Side-chain swaps in a nanobody against an MmcQ/YjbR protein

The target is an MmcQ/YjbR family DNA-binding protein from Cytophagales.

Target sequence: MSSLHDFKSLALSLDGAKEQIHHDKIAFTYRSKIFATLNEKESRSTLKFLPEEQGMLCKVHPTAIFPVPNKWGTYGWTHVLYQEIKPEILLELLKTAYLSVRPNYSFPEE

Starting nanobody, numbered sequentially along the chain: QVQLVESGGGLVQAGGSLRLSCAASGFPSSRYVMAWFRRAPGKEREFVAAIARSSKFTYYTDSVKGRFTISRDHAKNTVSLQMNSLRPEDTAVYYCARLGRSSDPDSPSSYDYWGQGTRVTVSA

Predicted starting complex, target first:
């Protein structure tokens, strides 16, 4: 399952991704657009997905992946309990969120 | 122009297997949630399975879990449905669809493009 270190490492592995401190949270950005935030105290992250994809992702793991419970959830912001998710799956979630702020990007071949 | 074309339907006896294929053209299917729906005679379309942009994320209706597998072939721009342990209740026209709205992936109204369907008949 994924650690805090795994989360940070995977988020920063994405091309041009940067971290910044925002209050008690860490934000991960591409060109100043936030695609994920990390709440260290609660061991919870929040990822931005396209609204049309959010519903599907929440059904895949409904206890670990669920919308933010306010109007930000309707815009695609989604809580992810990363300690309940394997690192390879967490990377795919982070890639999906990254595409929400960089829609024309193609990931290098694995 | 967006087009979805299903193939692989046919007649099979209960307990048998079929593999359905959905050829996508006019768009890269890997950038969309893709799904299979089915319509039994006299019934409305019902959700069967979906695959997210990442092929690691799949979701199934309860009645097909463990028997059906949705997958994506990136090189051929196709989405497939492997159907094992088929039952007479699986008899339907099967449709491939592309998610266009996020309100409910189980709802046909959330999908903006549909194939023509491929018929699957499971005999007792």
């Amino acid at each position: 399952m994924s650690s805090l270190h795994d989360f940070k490492s995977l988020a920063l592995s994405l091309d041009g991704a940067k971290e910044q401190i925002h209050h008690d949270k860490i934000a991960f950005t591409y060109r100043s657009k936030i695609f994920a935030t990390l709440n260290e105290k609660e061991s919870r992250s929040t990822l931005k997905f396209l609204p049309e994809e959010q519903g599907m992702l929440c059904k895949v793991h409904p206890t670990a992946i669920f919308p933010v419970p306010n109007k930000w959830g309707t815009y695609g912001w989604t809580h992810v309990l990363y300690q309940e998710i394997k690192p390879e799956i967490l990377l795919e979630l982070l890639k999906t969120a990254y595409l929400s702020v960089r829609p024309n990007y193609s990931f290098p071949e694995e | 122009q967006v087009q979805l074309v299903e193939s692989g339907g046919g007649l099979v006896q209960a307990g048998g297997s079929l593999r359905l294929s959905c050829a996508a053209s006019g768009f890269p299917s890997s950038r969309y949630v893709m799904a299979w729906f089915r319509r039994a005679p006299g019934k409305e379309r019902e959700f069967v399975a979906a695959i997210a942009r990442s092929s690691k994320f799949t979701y199934y209706t309860d009645s097909v879990k463990g028997r059906f597998t949705i997958s994506r072939d990136h090189a051929k721009n196709t989405v497939s449905l492997q159907m094992n342990s088929l039952r007479p209740e699986d008899t339907a026209v099967y449709y491939c669809a592309r998610l266009g709205r996020s309100s409910d992936p189980d709802s046909p109204s959330s999908y903006d493009y549909w194939g023509q369907g491929t018929r699957v008949t499971v005999s007792a």

Every structure here, and every verdict on whether a swap helps binding, is computed rather than measured.

Q: The binder's CDR3 loop rests Pro105 against target Gly55, Met56 and Lys59, while its Ser102 grazes target Glu52. Is Ser102→Asn + Pro105→Phe predicted to out-bind the start?

A: Yes, and it becomes the working design. Both new residues keep the old partners, and binder Ser103 now meets target Glu52. The larger ring probably covers this stretch of helix better, though neither swap is tested alone.

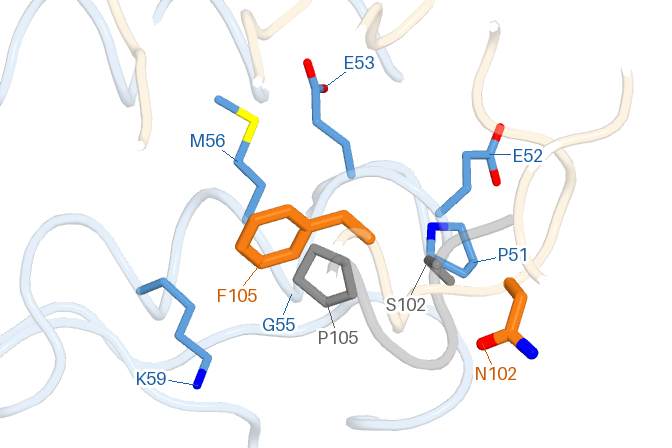
Pro105→Phe and Ser102→Asn near target Glu52, Met56 and Lys59, with old side chains gray, new ones orange and target residues blue. The close-ups each come from a single predicted structure, whose polar contacts are dashed; the text counts only contacts that most of the models share.

Q: Binder Val33 touches target Glu53, and binder Gly100 and Arg101 skim target Glu52. Is predicted binding lost with Val33→Asn + Gly100→Arg + Arg101→Tyr?

A: Yes, it declines sharply. Asn33 hydrogen-bonds to the target's Glu52 backbone, but Arg100 finds no steady partner, and binder Arg53 loses its backbone hydrogen bond to target Glu53. The new bond seems poor compensation for disturbing existing contacts.

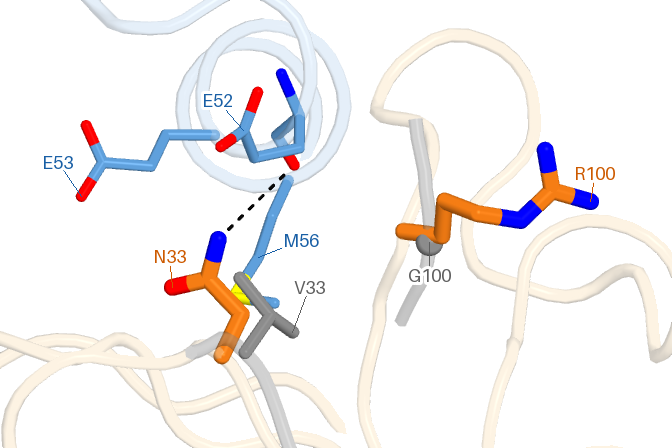
Val33→Asn and Gly100→Arg beside target Glu52, Glu53 and Met56.

Q: Binder Ala52 lies against target Met56, and binder Arg101 brushes target Glu52. What would you anticipate from Ala52→Tyr + Arg101→Glu?

A: A large predicted decline, with no reliable placement of the nanobody. Tyrosine may be too bulky here, and glutamate may repel the acidic target patch, but there are no contacts to confirm either idea.

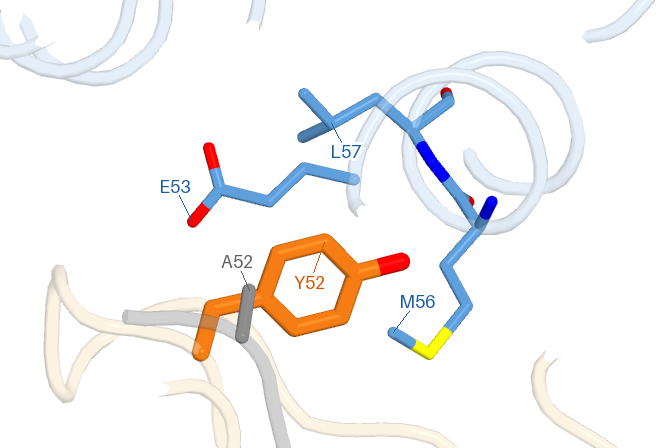
Ala52→Tyr with target Glu53, Met56 and Leu57.

Q: Binder Arg53 reaches target Leu50, forms a salt bridge with target Glu53 and hydrogen-bonds to the target's Thr96 backbone. Binder Leu99 leans on target Glu52. Can Arg53→Pro + Leu99→Thr out-bind the working design?

A: No, it is predicted to fall short. Thr99 keeps its partner, but Pro53 merely touches target Glu53. Losing arginine's charge and hydrogen bonds is the likely cost.

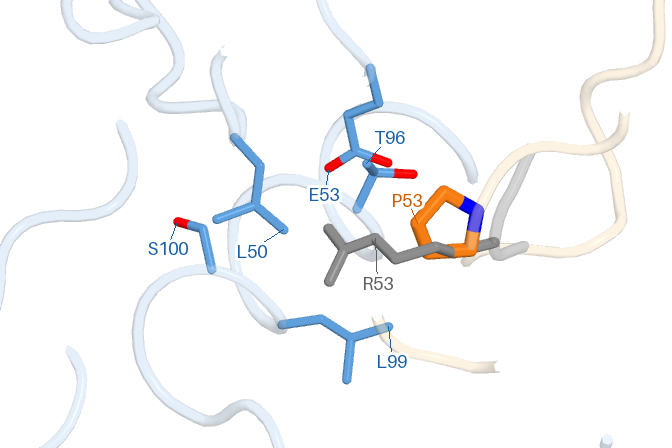
Arg53→Pro among target Leu50, Glu53 and Thr96.

Q: Binder Arg31 hydrogen-bonds to target Asn104, while binder Tyr59 and Phe105 both cover target Met56 and Lys59. Is binding lost with Arg31→Pro + Tyr59→Asp + Phe105→Asn?

A: Yes, modelled binding declines. Pro31 has no stable contact. Asp59 and Asn105 make polar links to target Lys59 but leave Met56, suggesting that such links cannot replace nonpolar cover on the methionine.

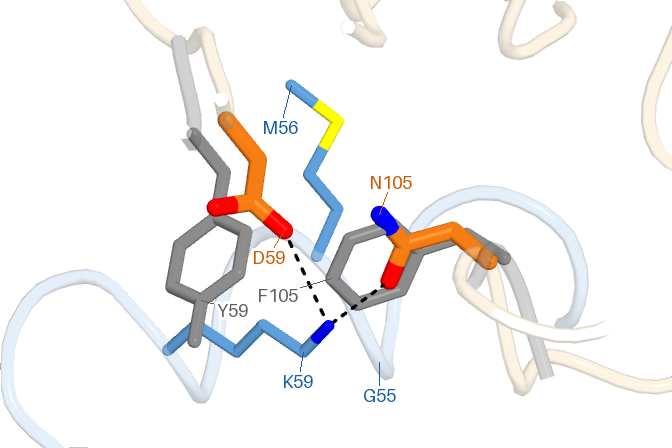
Phe105→Asn and Tyr59→Asp around target Gly55, Met56 and Lys59.

Q: The binder's Arg31 holds target Asn104, its Tyr59 meets target Met56 and Lys59, and its Arg101 grazes target Glu52. What would you expect from Arg31→Tyr + Tyr59→Asp + Arg101→Tyr?

A: A steep computed decline. No trustworthy complex emerges, so contacts cannot explain it. Removing two positive charges and adding a negative one may suit this glutamate-rich site poorly.

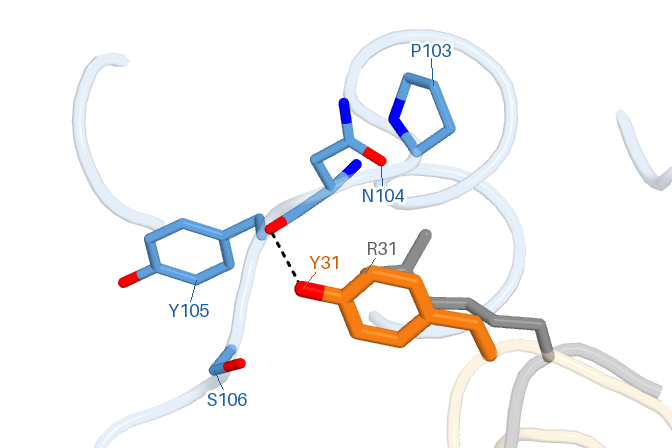
Arg31→Tyr near target Pro103, Asn104 and Tyr105.

Q: Binder Arg31 bonds to target Asn104, binder Arg101 skims target Glu52, and binder Phe105 spans target Gly55, Met56 and Lys59. Can Arg31→Thr + Arg101→Lys + Phe105→Tyr beat the working design?

A: No, predicted binding is weaker. Thr31 makes no hydrogen bond, Tyr105 loses target Gly55, and Lys101 remains a glancing contact. Several small losses probably add up.

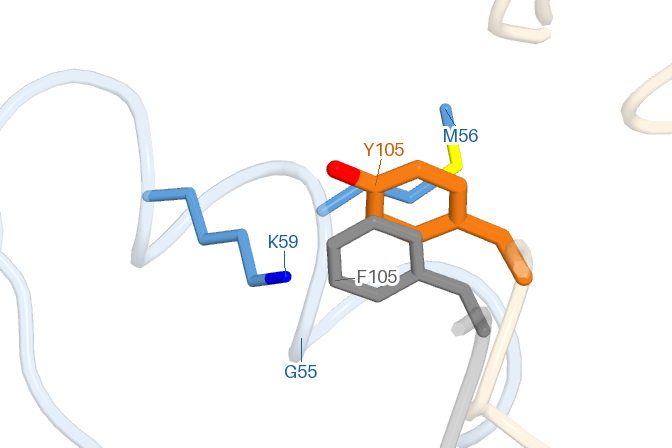
Phe105→Tyr against target Gly55, Met56 and Lys59.

Q: In the binder's CDR3, Ser103 touches target Glu52, while neighbouring Asp106 and Ser107 have no lasting target contact. Is binding lost with Ser103→Pro + Asp106→Glu + Ser107→Gly?

A: No, a gain is predicted, and this becomes the working design. Glu106 forms a salt bridge with target Lys59, plausibly thanks to its extra carbon of reach. Pro103 lightly brushes target Pro51, Glu52 and Gly55, and Gly107 stays clear. Either could also help by shaping the loop.

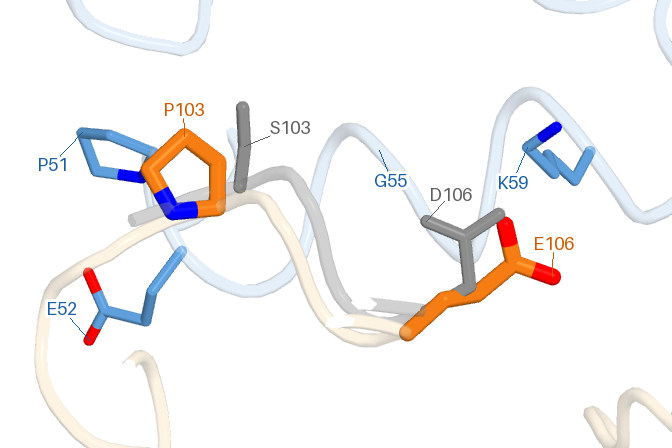
Ser103→Pro and Asp106→Glu with target Pro51, Glu52, Gly55 and Lys59.

Q: Binder Arg53 links target Leu50, Glu53 and Thr96, binder Tyr59 covers target Met56 and Lys59, and binder Pro103 skims the helix around target Glu52. What would you anticipate from Arg53→Lys + Tyr59→Thr + Pro103→Ala?

A: A predicted decline. Lys53 keeps the salt bridge but loses target Leu50 and Thr96, Thr59 loses target Lys59, and Ala103 changes little. Charge alone may not substitute for arginine's longer, forked side chain.

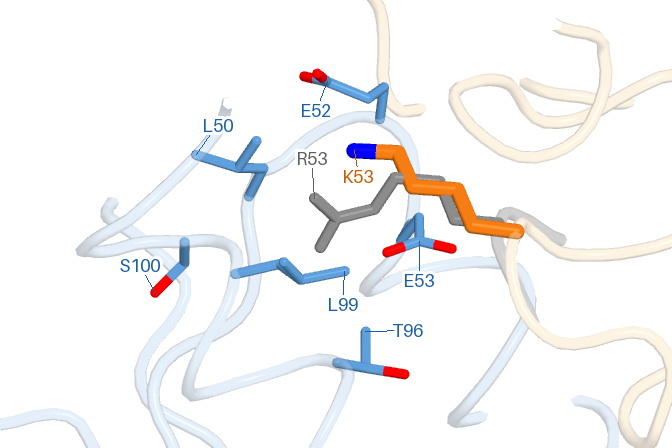
Arg53→Lys among target Leu50, Glu53 and Thr96.

Q: Binder Ala52 sits against target Glu53 and Met56, binder Lys56 against target Glu92, and binder Phe105 against target Gly55, Met56 and Lys59. Can Ala52→Tyr + Lys56→Gly + Phe105→Glu out-bind the working design?

A: No, the prediction falls far short, without a dependable binding arrangement. Both variants with binder Tyr52 end this way, which hints at crowding, though losing the Phe105 ring could matter too.

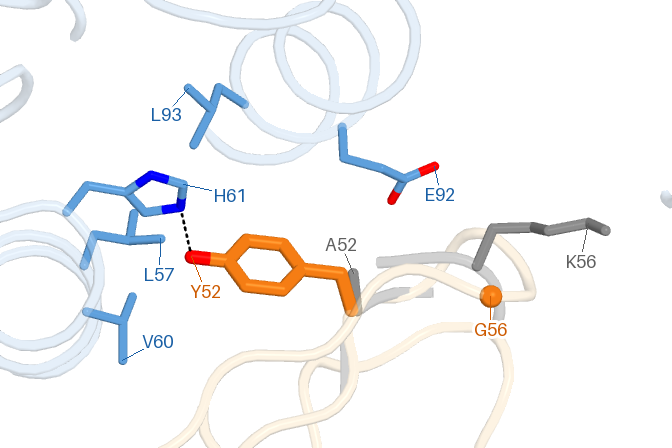
Ala52→Tyr and Lys56→Gly near target Leu57, Val60 and Glu92, with the old binder laid onto the new pose.

Q: Binder Ser54 hydrogen-bonds to target Glu92, and binder Gly100 just reaches target Glu52. Is binding lost with Ser54→Tyr + Gly100→Tyr?

A: Yes, computed binding drops greatly. Tyr54 trades the hydrogen bond for contact with target Lys95, Leu99 and Phe107, while Tyr100 finds no steady partner. The lost bond or the lost glycine flexibility could be responsible.

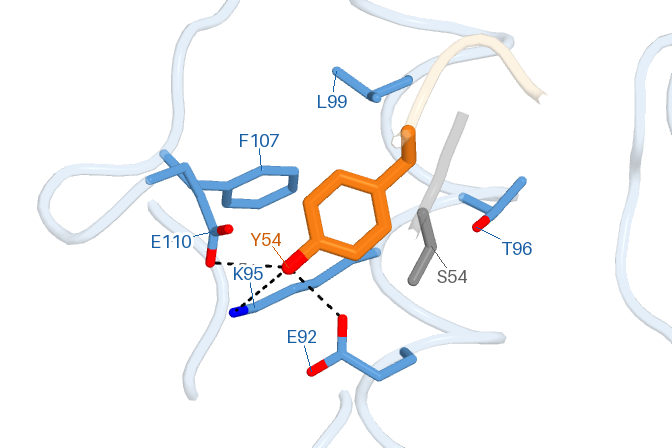
Ser54→Tyr with target Glu92, Lys95, Leu99 and Phe107.

Q: Binder Lys56 rests on target Glu92, while binder Asn102 and Pro103 graze the area around target Glu52. What would you expect from Lys56→Leu + Asn102→Ser + Pro103→Arg?

A: Essentially no predicted change, so the working design stays. Leu56 still meets target Glu92, and Arg103 hydrogen-bonds to the target's Gln54 and Thr74 backbone. Binder Val33, Arg53 and Phe57 all give up contact, perhaps cancelling the gain.

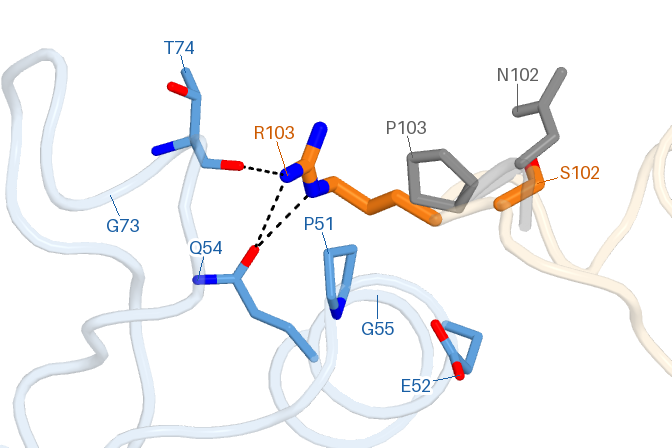
Pro103→Arg and Asn102→Ser near target Pro51, Gln54 and Thr74.

Q: Binder Lys56 touches target Glu92, binder Arg101 brushes target Glu52, and binder Glu106 pairs with target Lys59. Can Lys56→Asn + Arg101→Tyr + Glu106→Gly beat the working design?

A: No, it is predicted to bind far less well. Asn56 and Tyr101 keep the old contacts, but Gly106 cannot form the salt bridge. That loss is a likely contributor, possibly alongside the removal of positive charges near target glutamates.

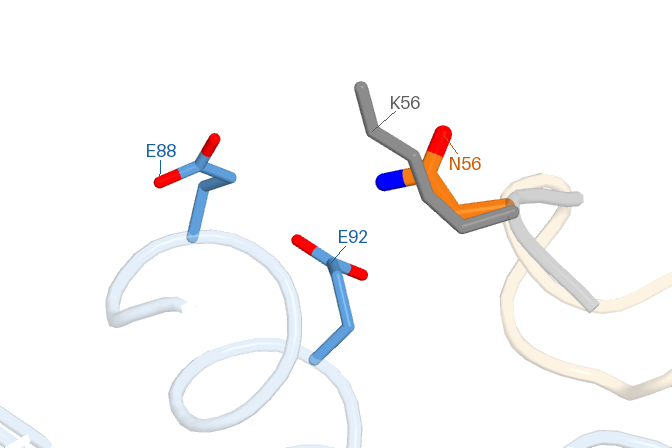
Lys56→Asn beside target Glu88 and Glu92.

Q: Binder Arg31 bonds to target Asn104, binder Ala52 touches target Glu53 and Met56, and binder Arg53 grips target Glu53 and Thr96. Is binding lost with Arg31→His + Ala52→Leu + Arg53→Trp?

A: Yes, modelled binding declines. His31 hydrogen-bonds to the target backbone at Leu99 and Pro103, and Leu52 adds target Leu57. However, Trp53 makes no lasting contact and binder Ser54 loses its bond to target Glu92, which probably outweighs those additions.

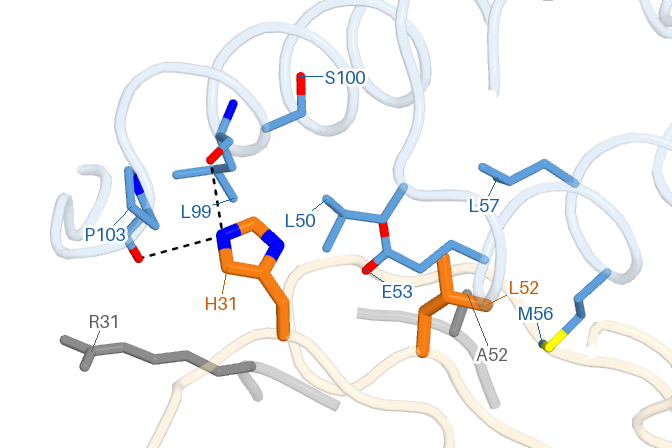
Arg31→His and Ala52→Leu with target Met56, Leu57, Leu99 and Pro103.

Q: Binder Ser54 bonds to target Glu92, and binder Arg101 skims target Glu52. What would you anticipate from Ser54→Gly + Arg101→Gln?

A: A large predicted decline. Gly54 loses the hydrogen bond, while Gln101 keeps its faint contact. The serine hydroxyl may be important, but arginine's charge could also matter at a distance.

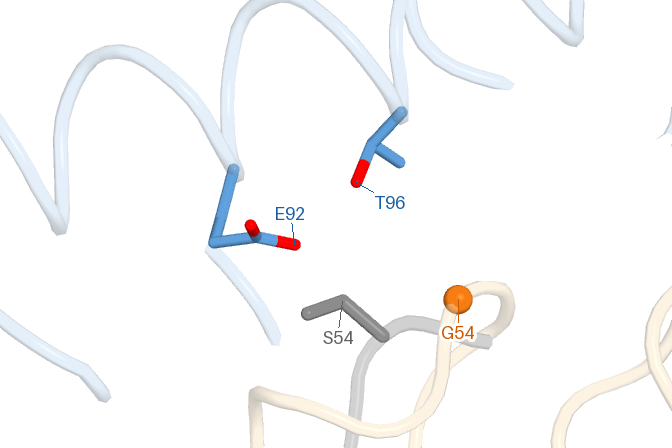
Ser54→Gly beside target Glu92 and Thr96.

Q: Binder Tyr59 lies across target Met56 and Lys59, and binder Asn102 grazes target Glu52. Can Tyr59→Lys + Asn102→Ser out-bind the working design?

A: No, its predicted binding falls far short. Ser102 changes little, but the new lysine scarcely reaches target Met56, and binder Glu106 loses its salt bridge. A positive charge beside target Lys59 probably disrupts that pairing.

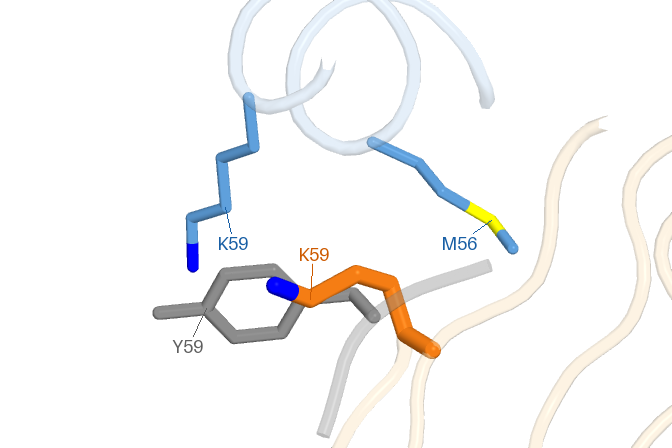
Tyr59→Lys facing target Met56 and Lys59.

The best design overall carries Ser102→Asn + Ser103→Pro + Pro105→Phe + Asp106→Glu + Ser107→Gly, all in CDR3. It is predicted to bind far better than the start, with a confidently modelled interface.

Final sequence: QVQLVESGGGLVQAGGSLRLSCAASGFPSSRYVMAWFRRAPGKEREFVAAIARSSKFTYYTDSVKGRFTISRDHAKNTVSLQMNSLRPEDTAVYYCARLGRNPDFEGPSSYDYWGQGTRVTVSA

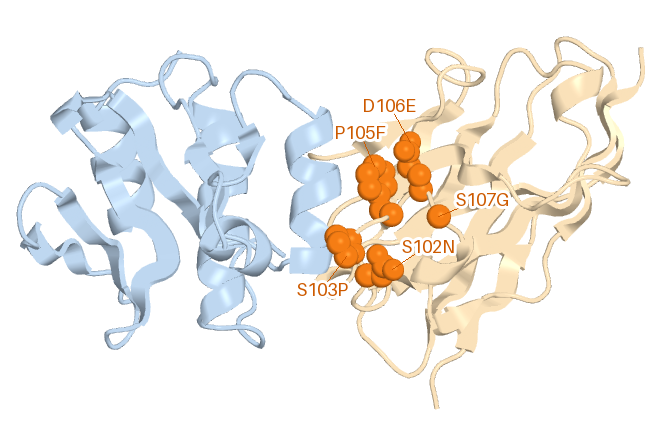
The final complex, with the target pale blue, the binder pale orange and side chains that differ from the start as orange spheres.

The predictions favor nonpolar cover for the target's helices, bordered by well-matched polar contacts. Aromatic binder residues Tyr59 and Phe105 cover target Met56 and Lys59, with the binder's small Val33, Ala50 and Ala52 fitting alongside. Binder Phe57, never swapped, fills a patch of target Leu57, Val60, Ile89 and Leu93.

Around that core, the favored binder has Arg53 for target Glu53 and Thr96, Ser54 for target Glu92, Arg31 for target Asn104, and Glu106 for target Lys59. Binder positions 56, 102 and 103 appear more tolerant.

On the binder, the predictions argue against tyrosine at 52, large residues at 100, charge at 59 and losing the ring at 105. Every variant that removes the positive charge at 101 also fares far worse, although its light contact does not explain why. Because the swaps always come in groups, each of these preferences remains an inference.